A binder at this site had to cover a chemically mixed surface, in which greasy side chains on the target's strands lay among polar and charged groups on its loops and a helix. The problem was to bury the first kind without stranding the second. The target was a cystatin-A-like protein from Mytilus, possibly a single domain of it, and the binder was a nanobody, numbered here sequentially along its chain. Structures and changes in binding alike came from computation, and none was measured.

Target sequence: MADIIIGGYEDEQRSDVEVQALVDNNPEMRTDVQRARHGIDPGHMTSLTYRRQIVAGTNFIVKVFTENNEYLLLFIFQSLPYTKEQPKLTSLRVTSAIETF

Starting nanobody: QVQLQESGGGLVQAGGSLRLSCAASGSGFDIINMGWYRQAPGKQRELLASINFSDSPYYADSVKDRFTISRDNAKNTVYLQINSLKPEDTAVYYCNSLLFEGLFDIKQYWGQGTQVTVSS

The first variant combined Asn33→Leu in the binder's CDR1 loop with Phe53→Tyr in CDR2. Asn33 had only grazed target Thr46, while Phe53 lay against target Ser15, Asp16 and Gln20. Computed binding went up, and this became the best design so far. Leu33 reached target Phe65, and Tyr53 added hydrogen bonds to target Ser15, Gln20 and Ser47. Either the greasy contact or the polar ones could have helped.

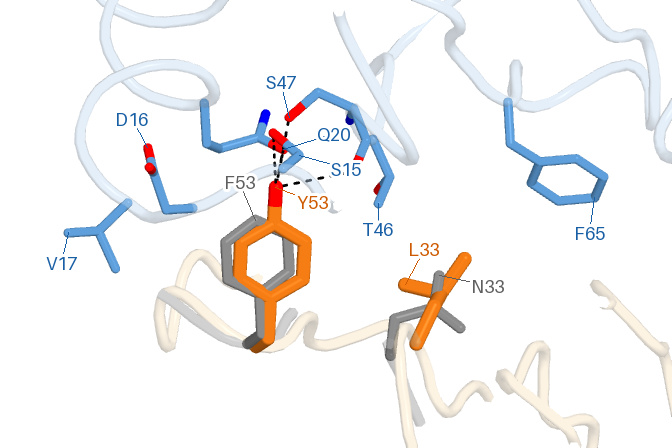
Phe53→Tyr and Asn33→Leu near target Ser15, Gln20, Ser47 and Phe65, with old side chains gray, new ones orange and target residues blue. In every panel, a dashed line is a polar contact in that particular model; the text follows the consensus of the predictions, so the two can differ.

Ser54→Lys lengthened a small CDR2 residue that rested on Gln20 of the target's helix. The predicted loss was large. Lys54 met target Val17, and neighbouring Tyr53 lost its hold on target Ser15 and Asp16, suggesting that a long, charged side chain crowded this corner.

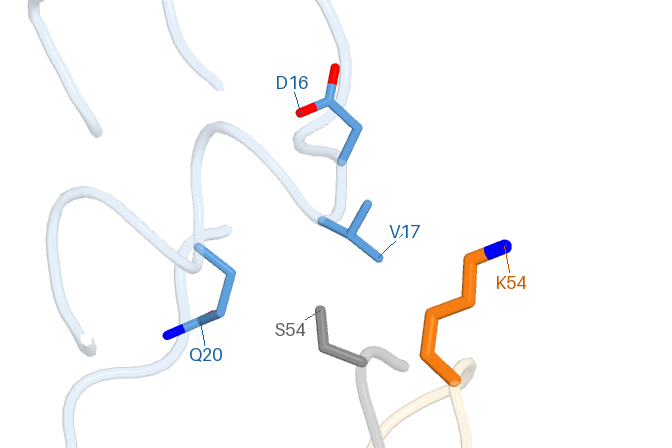
Ser54→Lys beside target Asp16, Val17 and Gln20.

Asp30→Gln, Tyr53→Pro, Leu98→Ile and Gly102→Ala came together. Asp30 had formed a salt bridge with target Arg14, which Gly102 in CDR3 also held through a backbone hydrogen bond. Tyr53 lay by the helix, and Leu98 covered target Leu48 and Phe65. Predicted binding was far weaker, and the binder could not be placed reliably. Removing a charge and a ring together may have been too much, but no single edit could be blamed.

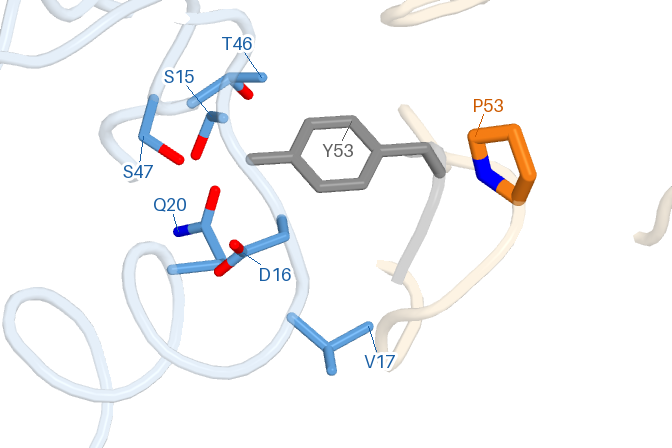
Tyr53→Pro near target Ser15, Asp16, Gln20 and Ser47.

Leu33→Phe and Phe100→Tyr enlarged two binder residues, the first touching target Phe65 and the second target Arg14 and Thr49. Computed binding fell sharply. Phe33 still met Phe65, while Tyr100 left Thr49 and hydrogen-bonded to the target backbone at Ser15 and Leu48. Binder Phe104 also slipped off target Gln13 and Arg14, so the new bonds may have come at the expense of CDR3 packing.

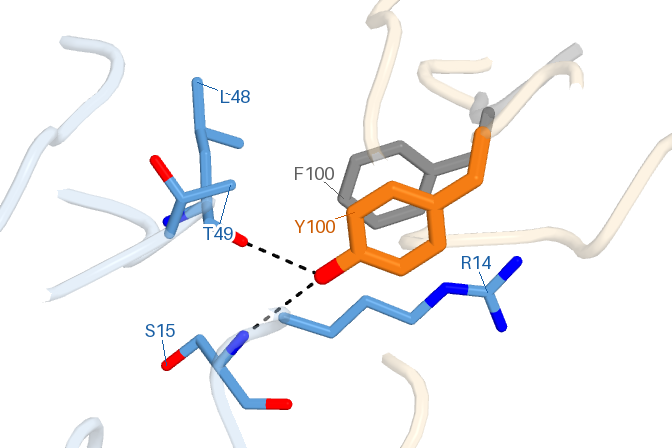
Phe100→Tyr among target Arg14, Ser15, Leu48 and Thr49.

Tyr58→Asn replaced a CDR2 ring that leaned on target His44 and Glu67 and hydrogen-bonded to the latter. The result was a predicted gain, and the edit was carried forward. Asn58 kept the His44 contact and the hydrogen bond without lying across Glu67. Perhaps the smaller side chain left that carboxylate more open to water.

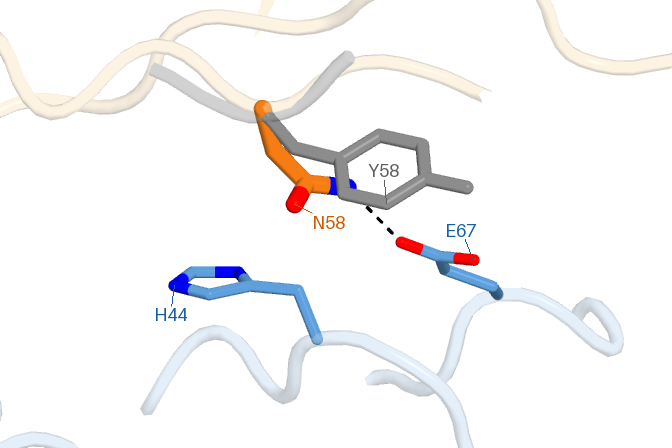
Tyr58→Asn beside target His44 and Glu67.

Ser54→Ala removed a hydroxyl from a residue that now only brushed target Val17 and Gln20. Predicted binding hardly moved, and the edit was set aside. Ala54 nestled against both, so small size seemed to matter more than the hydroxyl.

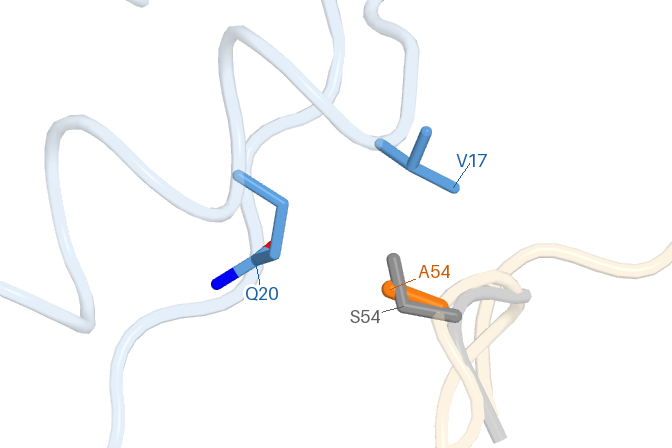
Ser54→Ala beside target Val17 and Gln20.

The next variant carried Tyr53→Phe, Asn58→Tyr, Phe104→Leu and Gln108→Asn. The old residues had engaged, respectively, the target's Ser15 to Gln20 stretch and Ser47, its His44 and Glu67, its Glu12 to Arg14 loop, and its Asn69. Computed binding stayed level, and nothing was kept. Positions 53, 58 and 108 lost their hydrogen bonds and Leu104 let go of Arg14, but binder Asn52 gained a bond to target Thr46. Gains and losses may have cancelled.

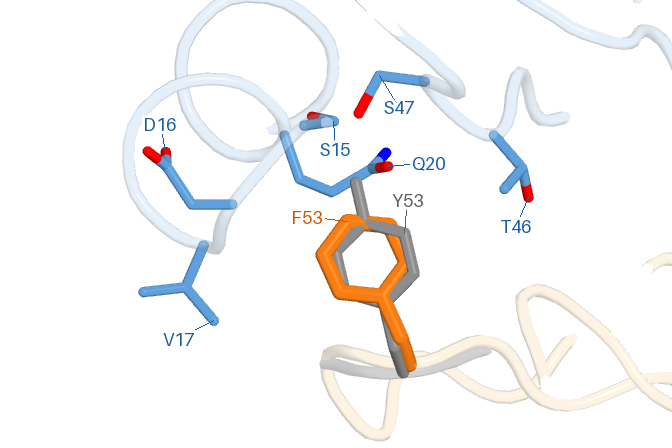
Tyr53→Phe near target Ser15, Gln20, Thr46 and Ser47.

Tyr53→Arg was joined by Leu98→Phe, Phe100→Ile and Gly102→Leu. Besides the ring by the helix, these altered CDR3 residues touching target Leu48 and Phe65 (Leu98), Arg14 and Thr49 (Phe100), and Arg14 again (Gly102). A large predicted loss followed, with no dependable model of the complex. Reshaping so much of CDR3 plausibly spoiled its fit, though Arg53 may have contributed.

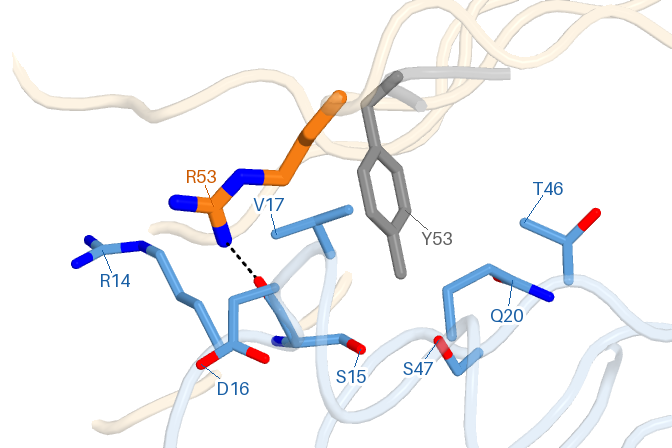
Tyr53→Arg near target Arg14, Ser15, Asp16 and Gln20.

Tyr53→Phe was then made alone, deleting the hydroxyl of a residue bonded to target Ser15, Gln20 and Ser47. Predicted binding was essentially unchanged, and Tyr53 stayed. Phe53 still covered Ser15, Asp16 and Gln20, so the hydrogen bonds apparently only repaid the cost of taking polar groups out of water. This pointed to Leu33 as the likelier source of the first variant's gain.

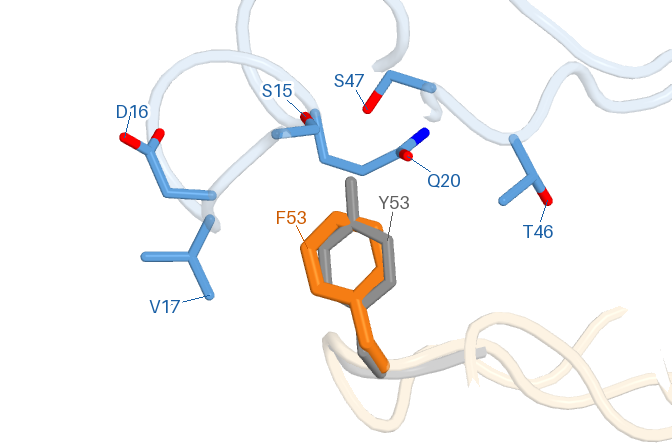
Tyr53→Phe against target Ser15, Asp16, Gln20 and Ser47.

Asp30→Arg reversed the charge facing target Arg14, while Leu33→Met changed the side chain on target Phe65. Computed binding went down steeply. Met33 touched both Thr46 and Phe65, but the binder's Arg30 now put positive charge beside Arg14. Trading a salt bridge for repulsion was the likelier cause, although the edits were not separated.

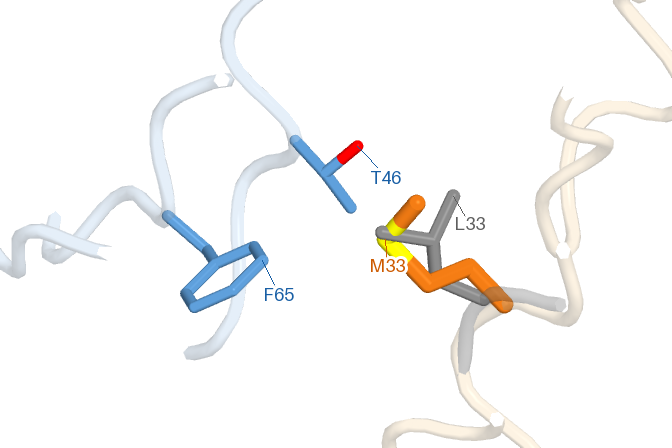
Leu33→Met beside target Thr46 and Phe65.

Tyr53→Glu replaced the ring on target Ser15, Asp16, Val17 and Gln20, and Ser56→Ala altered a residue with no lasting target contact. Predicted binding was weaker. Neither new residue held the target steadily. Glutamate probably lacked the ring's broad face and may have been repelled by Asp16.

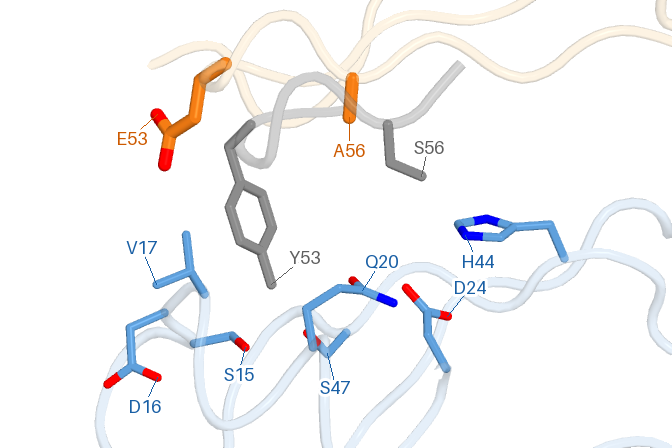
Tyr53→Glu and Ser56→Ala near target Asp16, Gln20, Asp24 and His44.

Tyr53→Phe and Ser54→Ala were paired next, changing that same ring and its neighbour, which skimmed target Val17 and Gln20. There was no clear predicted gain or loss, and the pair was not kept. Phe53 covered target Ser15, Asp16 and Gln20, and Ala54 touched Gln20. Both hydroxyls seemed dispensable even together.

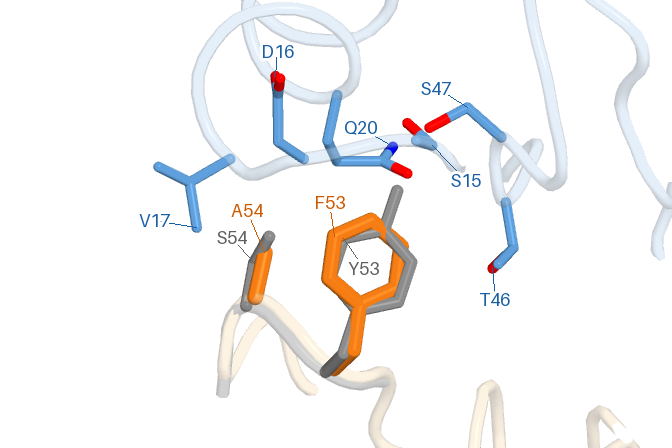
Tyr53→Phe and Ser54→Ala near target Ser15, Asp16, Val17 and Gln20.

Another variant coupled Tyr53→Phe, beside the target's helix, with Lys107→Glu at a CDR3 position lacking any steady contact. Computed binding held about even, leaving the best design so far in place. Phe53 kept the ring's packing, and Glu107 found no partner, which probably explained why the charge reversal mattered so little.

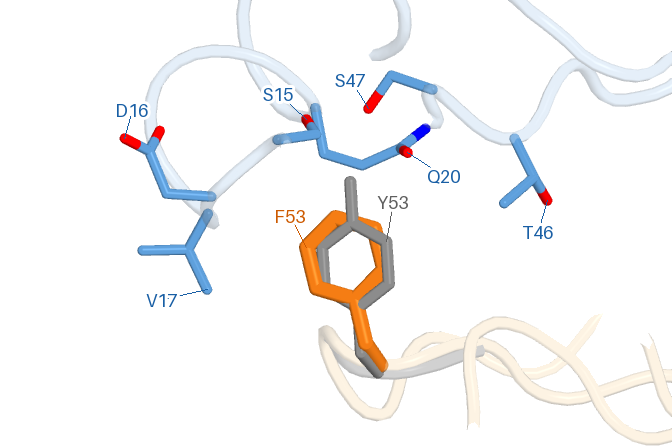
Tyr53→Phe near target Ser15, Asp16, Val17 and Gln20.

Phe100→Trp and Ile106→Tyr put larger rings into CDR3. Phe100 had touched target Arg14 and Thr49, and Ile106 target Leu48 and Ala97. Predicted binding was much weaker. Trp100 traded Thr49 for Leu48, and Tyr106 reached target Thr49 and Lys63 as well, but binder Leu103 and Phe104 both lost their grip on Arg14. The added bulk seemed to pry the loop away from that arginine.

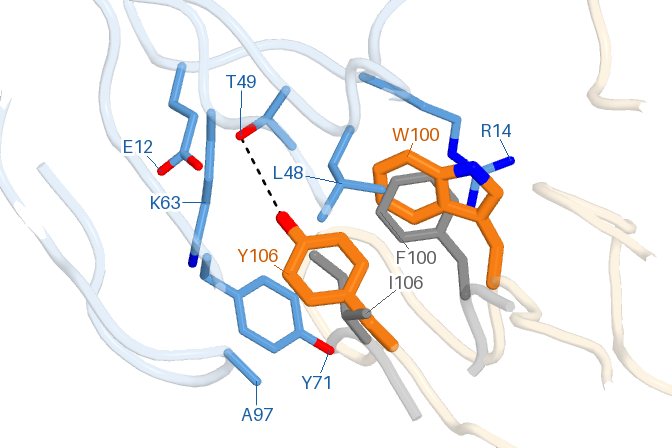
Ile106→Tyr and Phe100→Trp among target Arg14, Leu48, Thr49, Lys63 and Ala97.

Ile32→Gln and Leu103→Gln made two greasy binder residues polar. Ile32 had sat on target Leu48, and Leu103 made a backbone hydrogen bond to target Arg14. Computed binding dropped heavily, and no convincing bound arrangement emerged. An amide would be a poor cover for Leu48, though either edit could have been responsible.

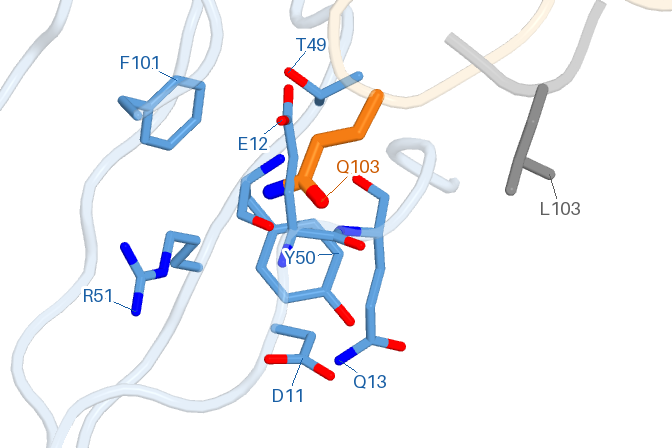
Leu103→Gln, laid onto the earlier design's pose, near target Glu12, Gln13, Thr49 and Arg51.

Tyr53→Phe, Ser54→Ala, Pro57→Ile and Lys107→Glu were then combined. The first two positions faced the target's helix, while Pro57 and Lys107 made no steady contact. Computed binding rose, and all four edits entered the best design so far. Phe53 lay on target Ser15 and Asp16, Ala54 on Val17 and Gln20, and binder Asn52 gained hydrogen bonds to target Gln20 and Thr46. Ile57, the only untried edit, had no steady partner. Removing the proline may have let CDR2 settle differently, but that edit was never tested alone.

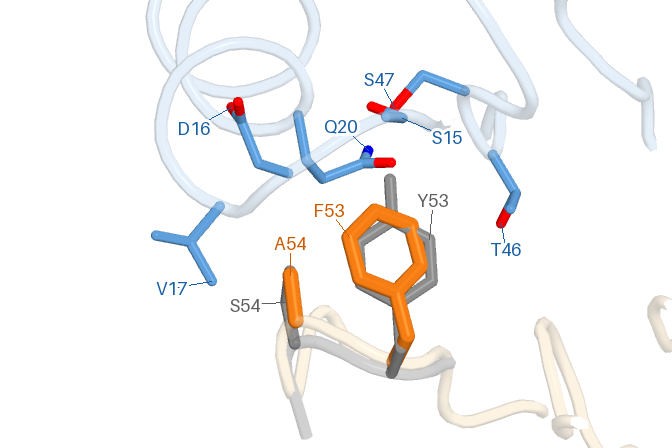
Tyr53→Phe and Ser54→Ala beside target Asp16, Val17, Gln20 and Thr46.

Phe53→Trp enlarged the ring resting on target Ser15 and Asp16. This gave a predicted loss. Trp53 added contacts with target Val17 and Gln20 and a hydrogen bond to the Ser47 backbone, yet binder Asn52 lost its bond to Gln20 and Ala54 left Val17. The bigger ring probably gained its contacts by displacing its neighbours.

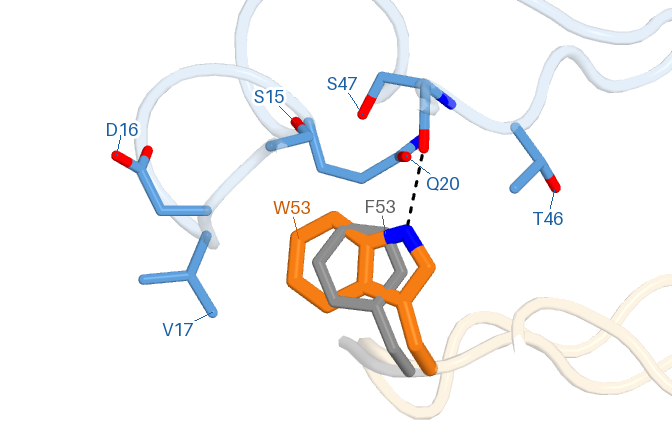
Phe53→Trp among target Ser15, Asp16, Val17, Gln20 and Ser47.

Ile32→Arg changed only the CDR1 residue covering target Leu48. Predicted binding became far weaker, and the binder's position was left uncertain. A positive charge on a greasy patch near target Arg14 was probably a poor match, consistent with the earlier variant carrying Gln32.

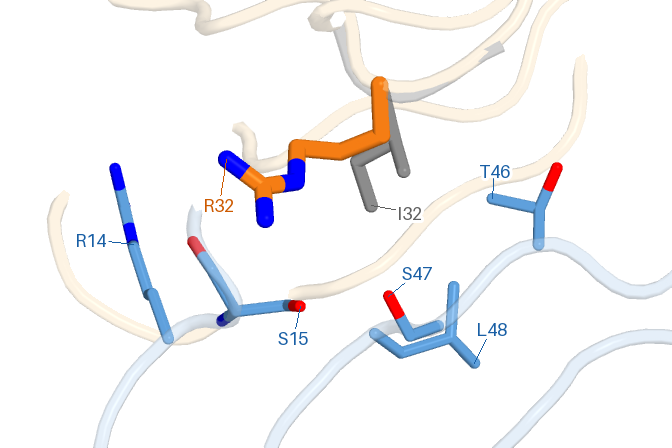
Ile32→Arg, laid onto the earlier design's pose, near target Arg14, Ser47 and Leu48.

Asn58→Lys altered the residue that touched target His44 and hydrogen-bonded to target Glu67. Computed binding was about the same, so Asn58 remained. Lys58 formed a salt bridge with Glu67 but also approached the target's Arg30, and attraction and repulsion may have balanced.

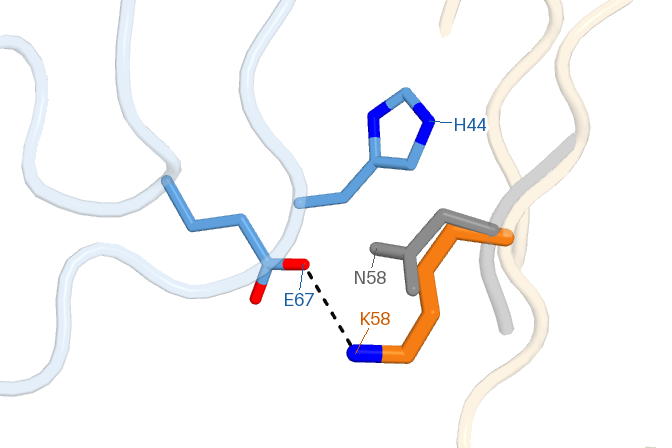
Asn58→Lys beside target His44 and Glu67.

The best design overall carried Asn33→Leu, Ser54→Ala, Pro57→Ile, Tyr58→Asn and Lys107→Glu, with position 53 back at its original phenylalanine. Its predicted binding was far stronger than that of the starting nanobody, and its interface was modelled with confidence.

Final nanobody: QVQLQESGGGLVQAGGSLRLSCAASGSGFDIILMGWYRQAPGKQRELLASINFADSINYADSVKDRFTISRDNAKNTVYLQINSLKPEDTAVYYCNSLLFEGLFDIEQYWGQGTQVTVSS

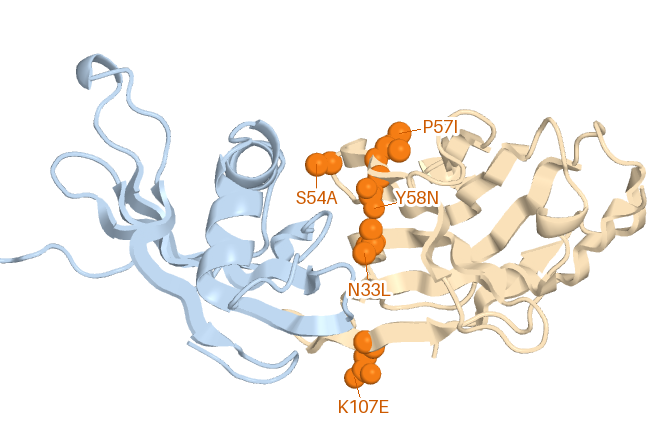
The final complex, with the target pale blue, the binder pale orange and the side chains that differ from the start as orange spheres.

The predictions favored a binder that surrounded target Arg14, with a negative charge at position 30, the backbone of Gly102 and Leu103, and the rings of Phe100 and Phe104. Over target Leu48 and Phe65, they favored moderate aliphatic side chains: Ile32, Leu33, Leu98 and Ile106. Much of this evidence came from combined edits, with Ile32 having the clearest individual support. Beside the helix, they favored phenylalanine or tyrosine at 53 and a small residue at 54, leaving Asn52 room to bond to target Gln20 and Thr46. Facing target Glu67, a slim hydrogen-bond donor suited position 58. The things to avoid, by these predictions, were positive charge at 32 or 54 and probably 30, tryptophan at 53, and extra bulk in CDR3 that won new contacts while loosening the hold on Arg14.